Client: How does a binder cover a surface where greasy leucines and a methionine lie beside charged glutamate, arginine and lysine? That is the problem at this mostly helical site on a histidine kinase from Catenovulum.

The target, possibly just one domain of the protein, is: MVIDKADALERLAGNEQLFVMLVNKFTDQYKNSTQEVANLVSSGQLKDAAVLVHSIKGAAGNLSMIELYNHAKALEAELRAENTAVDSMLTDFSQALQAVIDETSSW

The starting binder, a nanobody, is: QVQLVESGGGLVQAGGSLRLSCAASGFTVSDYDMYWYRQAPGKEREWVAAIIIPFGSLEYADSVKGRFTISRDNAKNTVYLQMNSLKPEDTAVYYCYVYLEGQYWGQGTQVTVSA

Structure prediction before any mutation:
Amino acid sequence: MVIDKADALERLAGNEQLFVMLVNKFTDQYKNSTQEVANLVSSGQLKDAAVLVHSIKGAAGNLSMIELYNHAKALEAELRAENTAVDSMLTDFSQALQAVIDETSSW
Amino acid sequence: QVQLVESGGGLVQAGGSLRLSCAASGFTVSDYDMYWYRQAPGKEREWVAAIIIPFGSLEYADSVKGRFTISRDNAKNTVYLQMNSLKPEDTAVYYCYVYLEGQYWGQGTQVTVSA
């Protein structure tokens, strides 16, 4: 499930207009983050990559972006452990972020 | 136990200012998104302002943007709503809100703005 809207609306006390606004701010803020994370990893800046992924994980969790949250959580854990063998996790994270962007493009 | 206690409401003339406080216990305010909502008599509860940690942003409903400011004091575990240039349509009960494992609301503080 890309976004659990029922859970998100519970978190926001039923305010659908606020939910849509926050999702749009999320996609505007993070639309290029797949490339930014990949660049940080390829340059060996694993802690900076982990900080960015952590921010995306937190936002995704608050907006009930279930798949993105789970992939961000897994990727963050490996980056904080300074593991560089994360190519498949980066792909999964990137696909999950793009799925949110695609689903919400007409919102 | 999680608790939110609002204070600082009162009667004020249009154009005036009030500062609302939300004292939190049972959790750390800097770890979560924190919200102000309000409910005028006979109307649905509406969102007013938020501190949104994932975006690092302060967000406001259009009706209050430029007049209200949300902030927090981590040492006091307290969230504030500074309300300036108040209008009669700002009259409502104001609630502090957080979602943890479920919804938590304060009991509210009454703001009344007279013409």
């Amino acid at each position: 499930m890309v976004i659990d809207k029922a859970d998100a609306l519970e978190r926001l006390a039923g305010n659908e207009q606020l939910f849509v606004m926050l999702v749009n701010k999320f996609t505007d803020q993070y639309k290029n983050s797949t490339q930014e994370v990949a660049n940080l990893v390829s340059s060996g800046q694993l802690k900076d990559a982990a900080v960015l992924v952590h921010s995306i994980k937190g936002a995704a969790g608050n907006l009930s972006m279930i798949e993105l949250y789970n992939h961000a959580k897994a990727l963050e854990a490996e980056l904080r452990a300074e593991n560089t063998a994360v190519d498949s996790m980066l792909t999964d994270f990137s696909q999950a972020l793009q799925a949110v962007i695609d689903e919400t493009s007409s919102w | 136990q999680v608790q939110l206690v609002e204070s600082g409401g009162g009667l004020v003339q249009a154009g005036g200012s009030l500062r609302l406080s939300c004292a939190a216990s049972g959790f750390t305010v800097s770890d979560y998104d924190m919200y102000w909502y309000r409910q005028a008599p006979g109307k649905e509860r509406e969102w007013v302002a938020a501190i949104i940690i994932p975006f690092g942003s302060l967000e406001y409903a259009d009706s209050v943007k430029g007049r209200f400011t949300i902030s927090r004091d981590n040492a006091k575990n307290t969230v504030y709503l500074q309300m300036n240039s108040l209008k009669p349509e700002d009259t409502a009960v104001y609630y502090c809100y957080v979602y943890l494992e479920g919804q938590y609301w304060g009991q509210g503080t009454q703001v009344t703005v007279s013409a």

Consultant: It has to bury the greasy parts without stranding the charges. Here binder Y35, W47 and I52 cover the target's patch of L12, L18, M21 and L22, while CDR3 meets its E10 and R11. All structures and outcomes we discuss come from computation, not experiment. Numbering runs sequentially along each chain, with no antibody scheme.

Client: Call the best design so far the template. Its CDR2 P54 touches target G58 and A59 and hydrogen-bonds through its backbone to Y30. Its E59 pairs with target K25, and its CDR3 Y99 lies against target E10 and R11. Is P54K+E59D+Y99Q a good idea or a bad one?

Consultant: Neither, really. Predicted binding holds steady, and the template stays. D59 keeps the salt bridge, K54 only grazes the target, and Q99 retains target R11 but loses E10. Gains and losses could be cancelling.

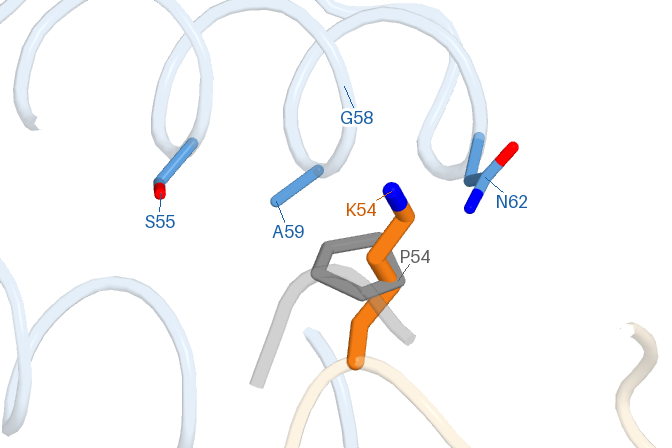
P54K near target G58, A59 and N62, with the old side chain gray, the new one orange and target residues blue. The close-ups each come from a single predicted structure, whose polar contacts are dashed; the text follows the consensus of the predictions, so the two can differ.

Client: Does Y99K alone, replacing that ring against target E10 and R11, strengthen or weaken the complex?

Consultant: It weakens the modelled complex greatly, leaving no reliable placement for the binder. Lysine may be repelled by target R11, though there are no trustworthy contacts to check.

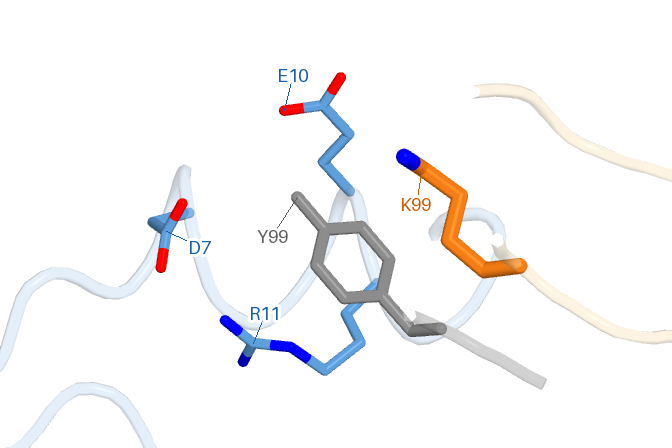
Y99K beside target D7, E10 and R11.

Client: P54G removes the proline resting on target G58 and A59. Is its effect on affinity positive, negative or null?

Consultant: Positive, by prediction, and this mutant becomes the template. G54 merely brushes target Y30, so added contact doesn't explain the gain. Perhaps glycine lets the loop relax.

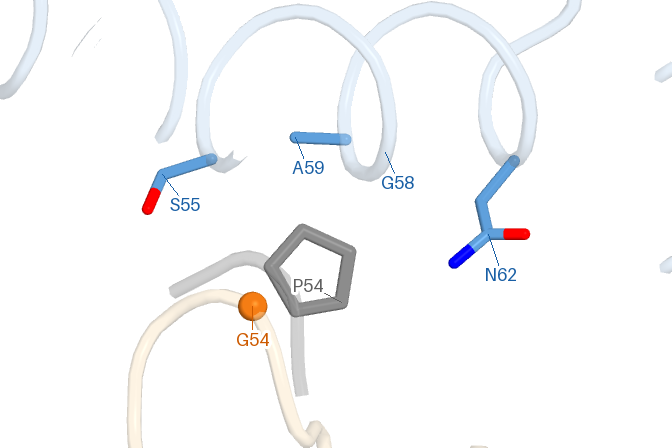
P54G beside target S55, G58, A59 and N62.

Client: Binder E59 touches target M21 as well as K25, and Y99 still covers target E10 and R11. Would you expect E59Q+Y99D to loosen the hold?

Consultant: Yes, the predicted hold loosens sharply. Q59 keeps its packing without the salt bridge, and D99 touches only target R11. Binder Y97 also loses its hydrogen bond to target E10 and its packing against R11, so the damage may spread through CDR3.

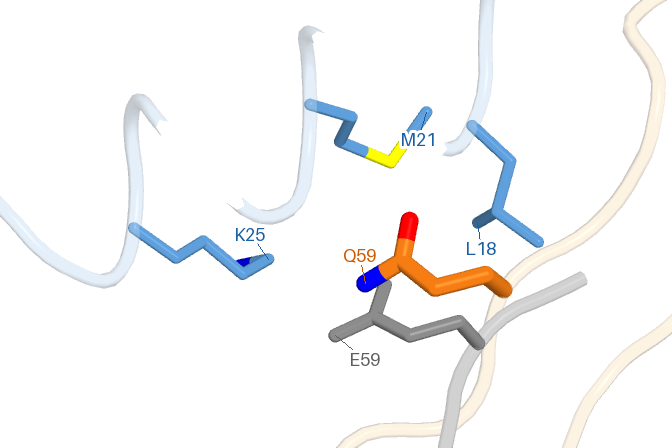
E59Q beside target L18, M21 and K25.

Client: Say whether Y99E alone, at that same contact with target E10 and R11, hurts or helps.

Consultant: It hurts predicted binding, despite a new salt bridge to target R11. Packing against target E10 disappears, as does binder Y97's hydrogen bond to it. An exposed charge pair apparently cannot repay those losses.

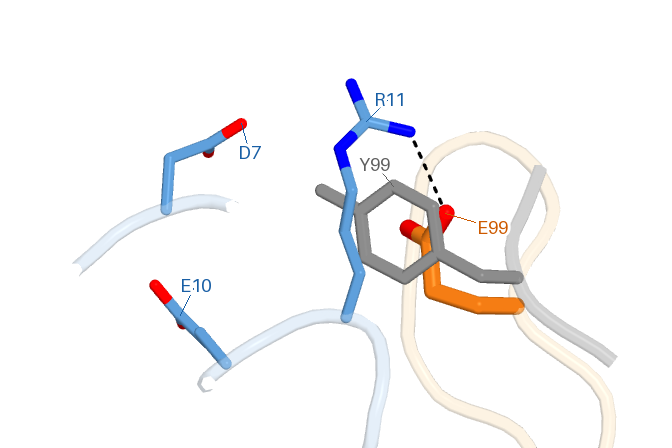
Y99E beside target D7, E10 and R11.

Client: In CDR2, F55 nestles among target L22, K25, F26 and Y30, and E59 pairs with target K25. In CDR3, Q103 bonds to the backbone of target E10. Does F55N+E59I+Q103N improve recognition?

Consultant: No, computed recognition is far worse. N55 and N103 hardly reach the target, I59 packs without a salt bridge, and binder Y97 loses its bond to target E10. A small polar residue probably suits the greasy site around binder position 55 poorly, but the blame can't be divided.

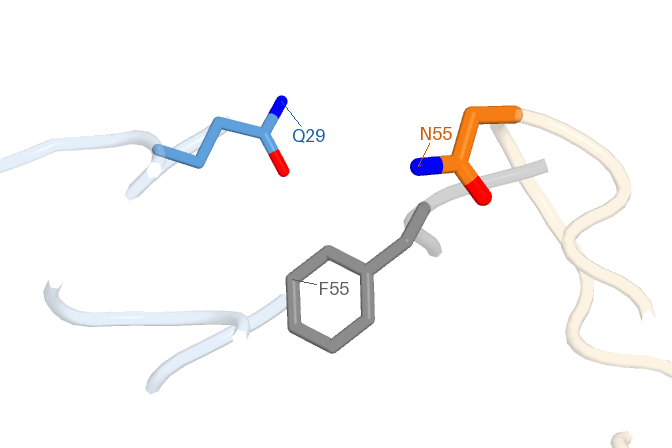
F55N near target Q29, with the old binder laid onto the new pose.

Client: CDR1's Y35 rests on target L12 and L18, and binder Y99 on target E10 and R11. Y35L+Y99W: good idea or bad?

Consultant: Neither; expected binding is about level, so the template stays. W99 preserves the tyrosine's contacts, while L35 only skims the target leucines. Another aromatic seems acceptable at 99, though one change may offset the other.

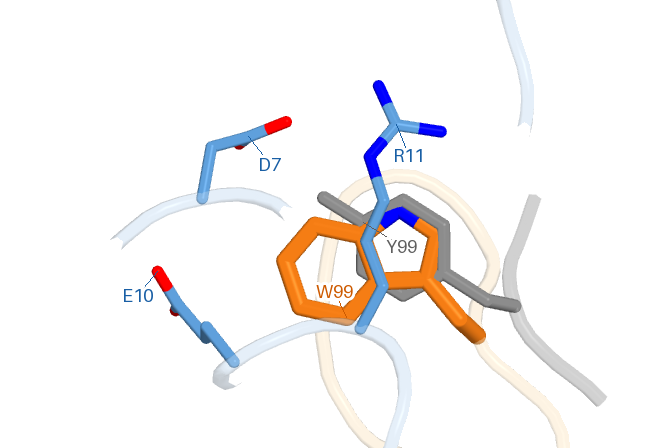
Y99W beside target D7, E10 and R11.

Client: CDR3's Y97 hydrogen-bonds to the backbone of target E10 and R11 and leans on R11 and A13. With Y35 on the target leucines changed too, does Y35M+Y97W strengthen or weaken the complex?

Consultant: It weakens it greatly in the prediction. M35 keeps the leucine contacts, and W97 lies against target R11, L12 and A13, but the backbone bonds from binder positions 97 and 103 vanish. Likely, extra bulk cannot replace a well-placed hydroxyl.

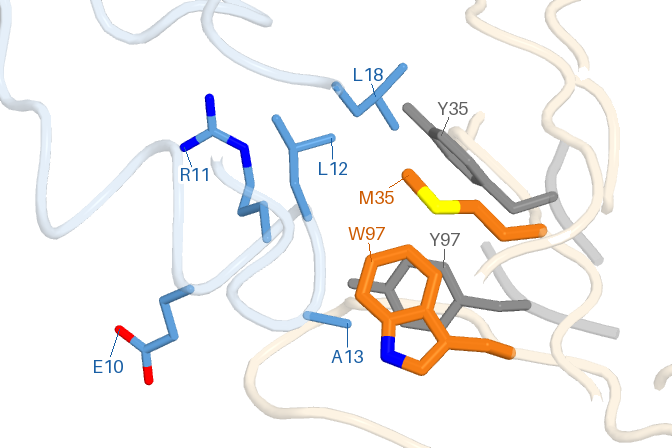
Y35M+Y97W among target E10, R11, L12, A13 and L18.

Client: CDR1's D33 grazes target N62, binder E59 pairs with target K25, and Y97 grips the target backbone. Is D33T+E59V+Y97D positive, negative or null for affinity?

Consultant: Strongly negative, as modelled. V59 cannot form the salt bridge, D97 scarcely reaches target R11, and the binder shifts, breaking the bond from its framework Y37 to target L12. Losing Y97 may remove an anchor, although this mutant doesn't isolate it.

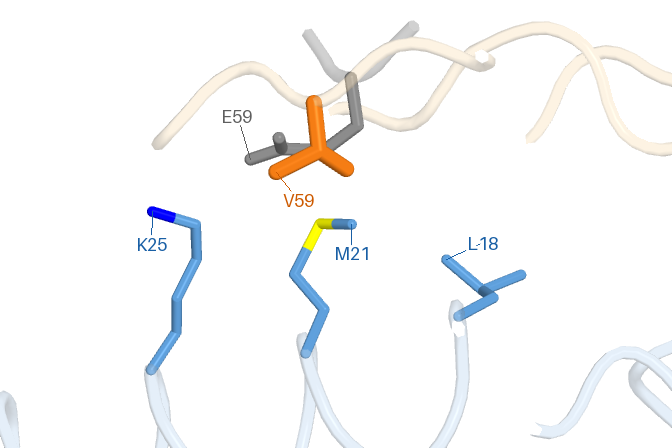
E59V beside target L18, M21 and K25.

Client: CDR2's I52 sits against target L22. Would you expect I52Y to loosen the hold?

Consultant: Yes, it is predicted to loosen. Y52 still touches target L22, so the contacts offer no explanation. The larger, more polar ring may simply fit less comfortably.

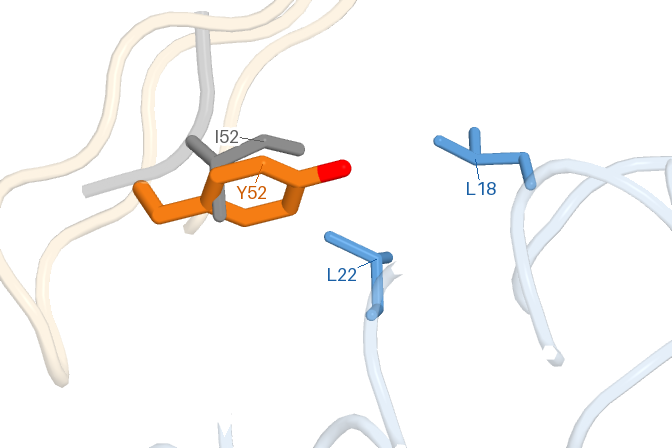
I52Y beside target L18 and L22.

Client: Take I52 on target L22, G54 near target Y30, and Y97 on the target backbone. Say whether I52M+G54S+Y97P hurts or helps.

Consultant: It hurts computed binding. M52 keeps its contact, and S54 adds hydrogen bonds to target Y30 and N62, but P97 has no lasting contact. The loss in CDR3 plausibly outweighs anything CDR2 gains.

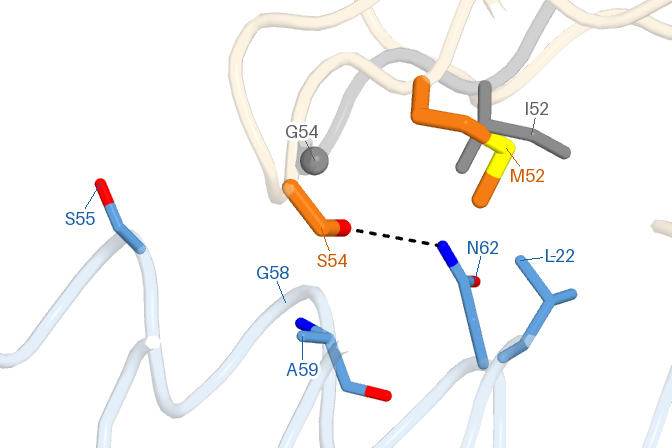
I52M+G54S near target L22, G58, A59 and N62.

Client: Binder Y97 and Q103 each bond to the backbone of target E10. Does Y97Q+Q103N confer improved recognition?

Consultant: No, predicted recognition falls steeply. Q97 makes no stable contact, and N103 only brushes target E10 and A13. These amides can form hydrogen bonds, but they are probably too short to reach the same partners.

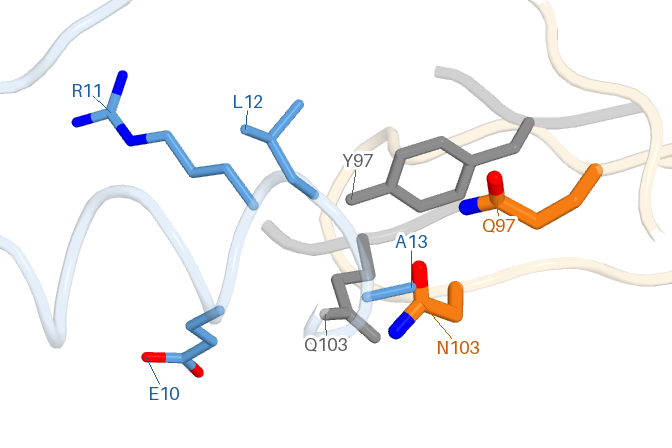
Y97Q+Q103N beside target E10, R11, L12 and A13.

Client: What about E59L+Y99E, replacing the partner of target K25 and the ring on target E10 and R11? Good idea or bad?

Consultant: Bad idea; modelled binding drops. L59 touches only target M21, E99 only target R11, and binder Y97 again loses its bond to target E10. Y99E also does worse alone, so it may account for this result.

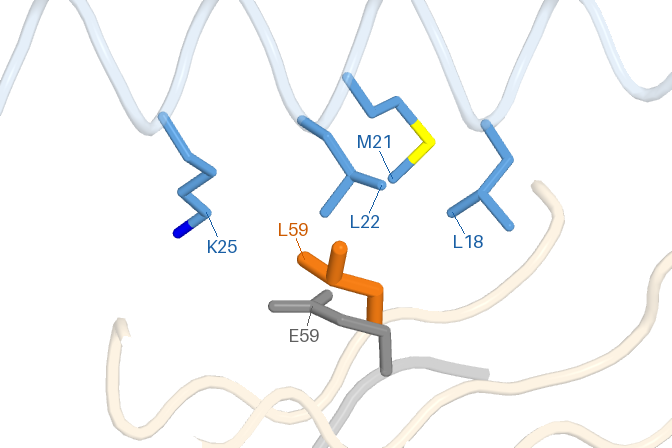
E59L beside target L18, M21, L22 and K25.

Client: Binder D33 lies near target N62, Y35 on target L12 and L18, and Y97 along target E10, R11 and A13. Does D33T+Y35F+Y97R strengthen or weaken the complex?

Consultant: It weakens the predicted complex severely, and no dependable binding arrangement emerges. Arginine in place of Y97 would bring positive charge close to target R11, which is a plausible but unconfirmed cause.

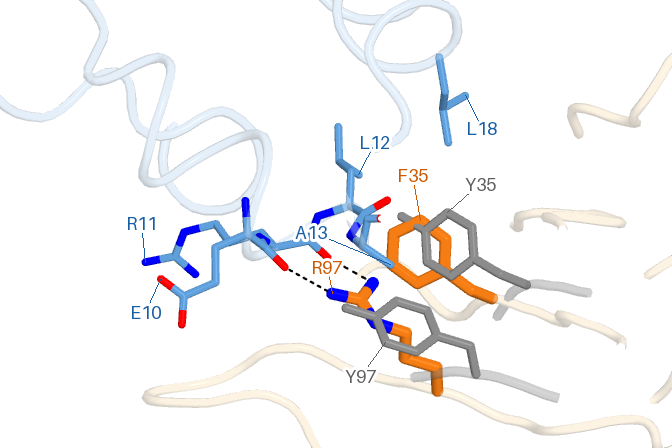
Y35F+Y97R among target E10, R11, L12, A13 and L18.

Client: E59T alone replaces the glutamate that touches target M21 and pairs with K25. Positive, negative or null?

Consultant: About null for computed affinity, and the template stays. T59 only skims target M21, L22 and K25. The salt bridge therefore seems dispensable, perhaps because pairing the charges barely repays stripping water from them.

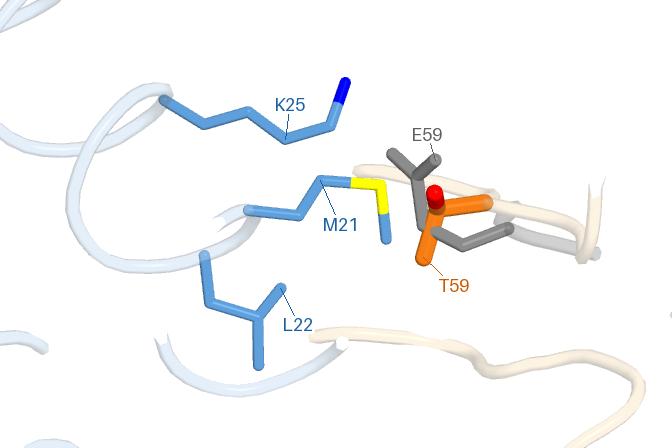
E59T beside target M21, L22 and K25.

Client: Binder F55 contacts target L22, K25, F26 and Y30, while its CDR2 neighbor S57 has no regular partner. Would you expect F55L+S57T to loosen the hold?

Consultant: No, the predicted hold tightens, and this mutant becomes the template. L55 fits against target K25, F26, Q29 and Y30, and its backbone bonds to Q29, which T57 also grazes. Leucine may keep the greasy contact while seating the loop better, but the credit belongs to the pair.

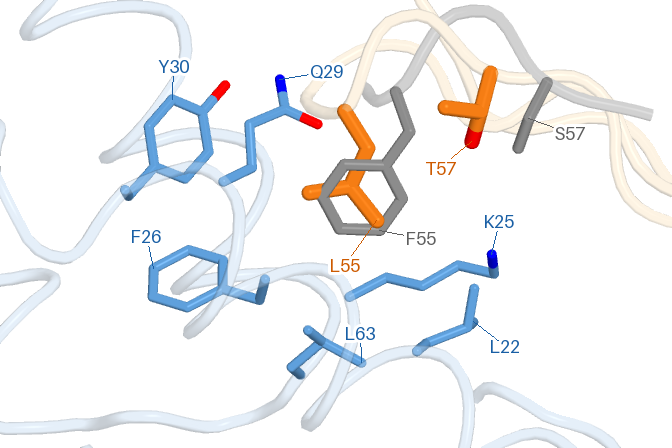
F55L+S57T among target L22, K25, F26, Q29, Y30 and L63.

Client: In this template D33 hydrogen-bonds to target N62, G54's backbone bonds to target Y30, and CDR3's E101 has no consistent contact. Say whether D33S+G54F+E101R hurts or helps.

Consultant: It helps predicted binding, and all three changes enter the template. Those hydrogen bonds go, but F54 lies against target A59, N62 and L63. Burying the ring is the likeliest benefit, since S33 and R101 make no lasting contact, though they could act through loop shape or charge.

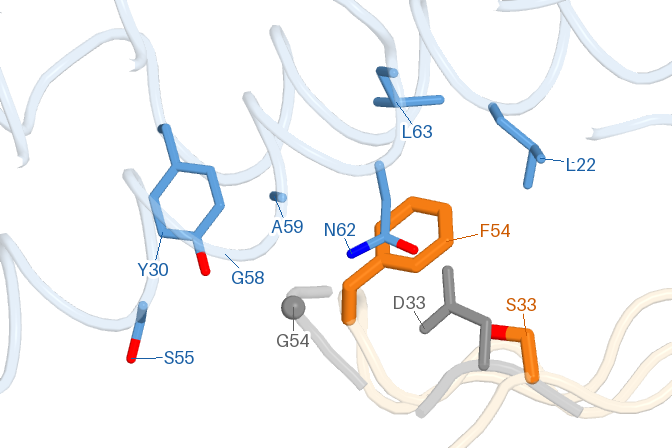
D33S+G54F near target Y30, G58, A59, N62 and L63.

Client: Binder L55 now rests on target L22 and F26, and Y97 still bonds to target E10 and R11. Does L55P+Y97D improve recognition?

Consultant: No, modelled recognition is much worse, and the binder finds no convincing position. Proline may distort CDR2 while aspartate gives up the tyrosine's reach, undermining both ends of the interface.

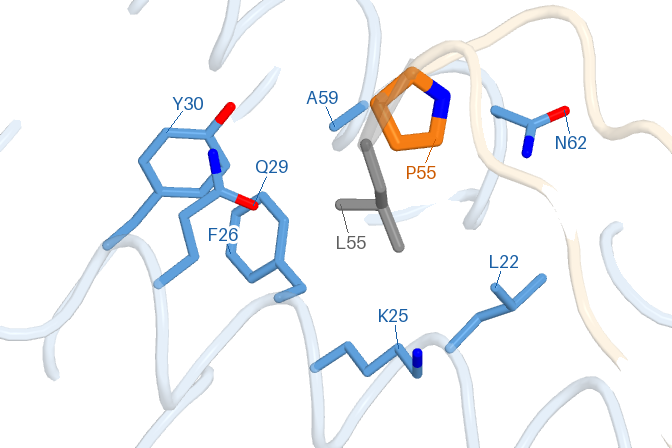
L55P near target L22, K25, F26, Q29 and Y30.

Client: Which design comes out best overall?

Consultant: The one carrying D33S+P54F+F55L+S57T+E101R relative to the start. Its predicted binding is far better, and its interface is modelled with confidence.

Its sequence is: QVQLVESGGGLVQAGGSLRLSCAASGFTVSDYSMYWYRQAPGKEREWVAAIIIFLGTLEYADSVKGRFTISRDNAKNTVYLQMNSLKPEDTAVYYCYVYLRGQYWGQGTQVTVSA

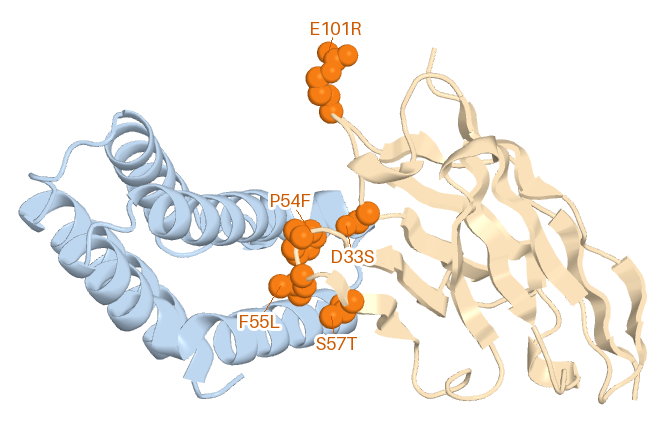
The final complex, with the target pale blue, the binder pale orange and side chains that differ from the start as orange spheres.

Client: So what does this target want from a binder?

Consultant: The predictions favor hydrogen bonds to the target backbone from E10 to L12, supplied by binder Y97, Q103 and Y37. Every mutant replacing Y97 does worse, although it never changes alone. At binder 99 they favor an uncharged residue: tyrosine serves, tryptophan and glutamine pass in combinations, and either charge fares badly.

Across the greasy face, they favor keeping binder Y35 and W47, with isoleucine over tyrosine at 52. The best design adds phenylalanine at 54, against target A59, N62 and L63, and leucine at 55, against target L22 and F26. Mutants with asparagine or proline at binder 55 do poorly, though other changes accompany them, while binder 59 can spare its charge. Overall, the predictions favor fitted hydrophobic packing and backbone hydrogen bonds over salt bridges.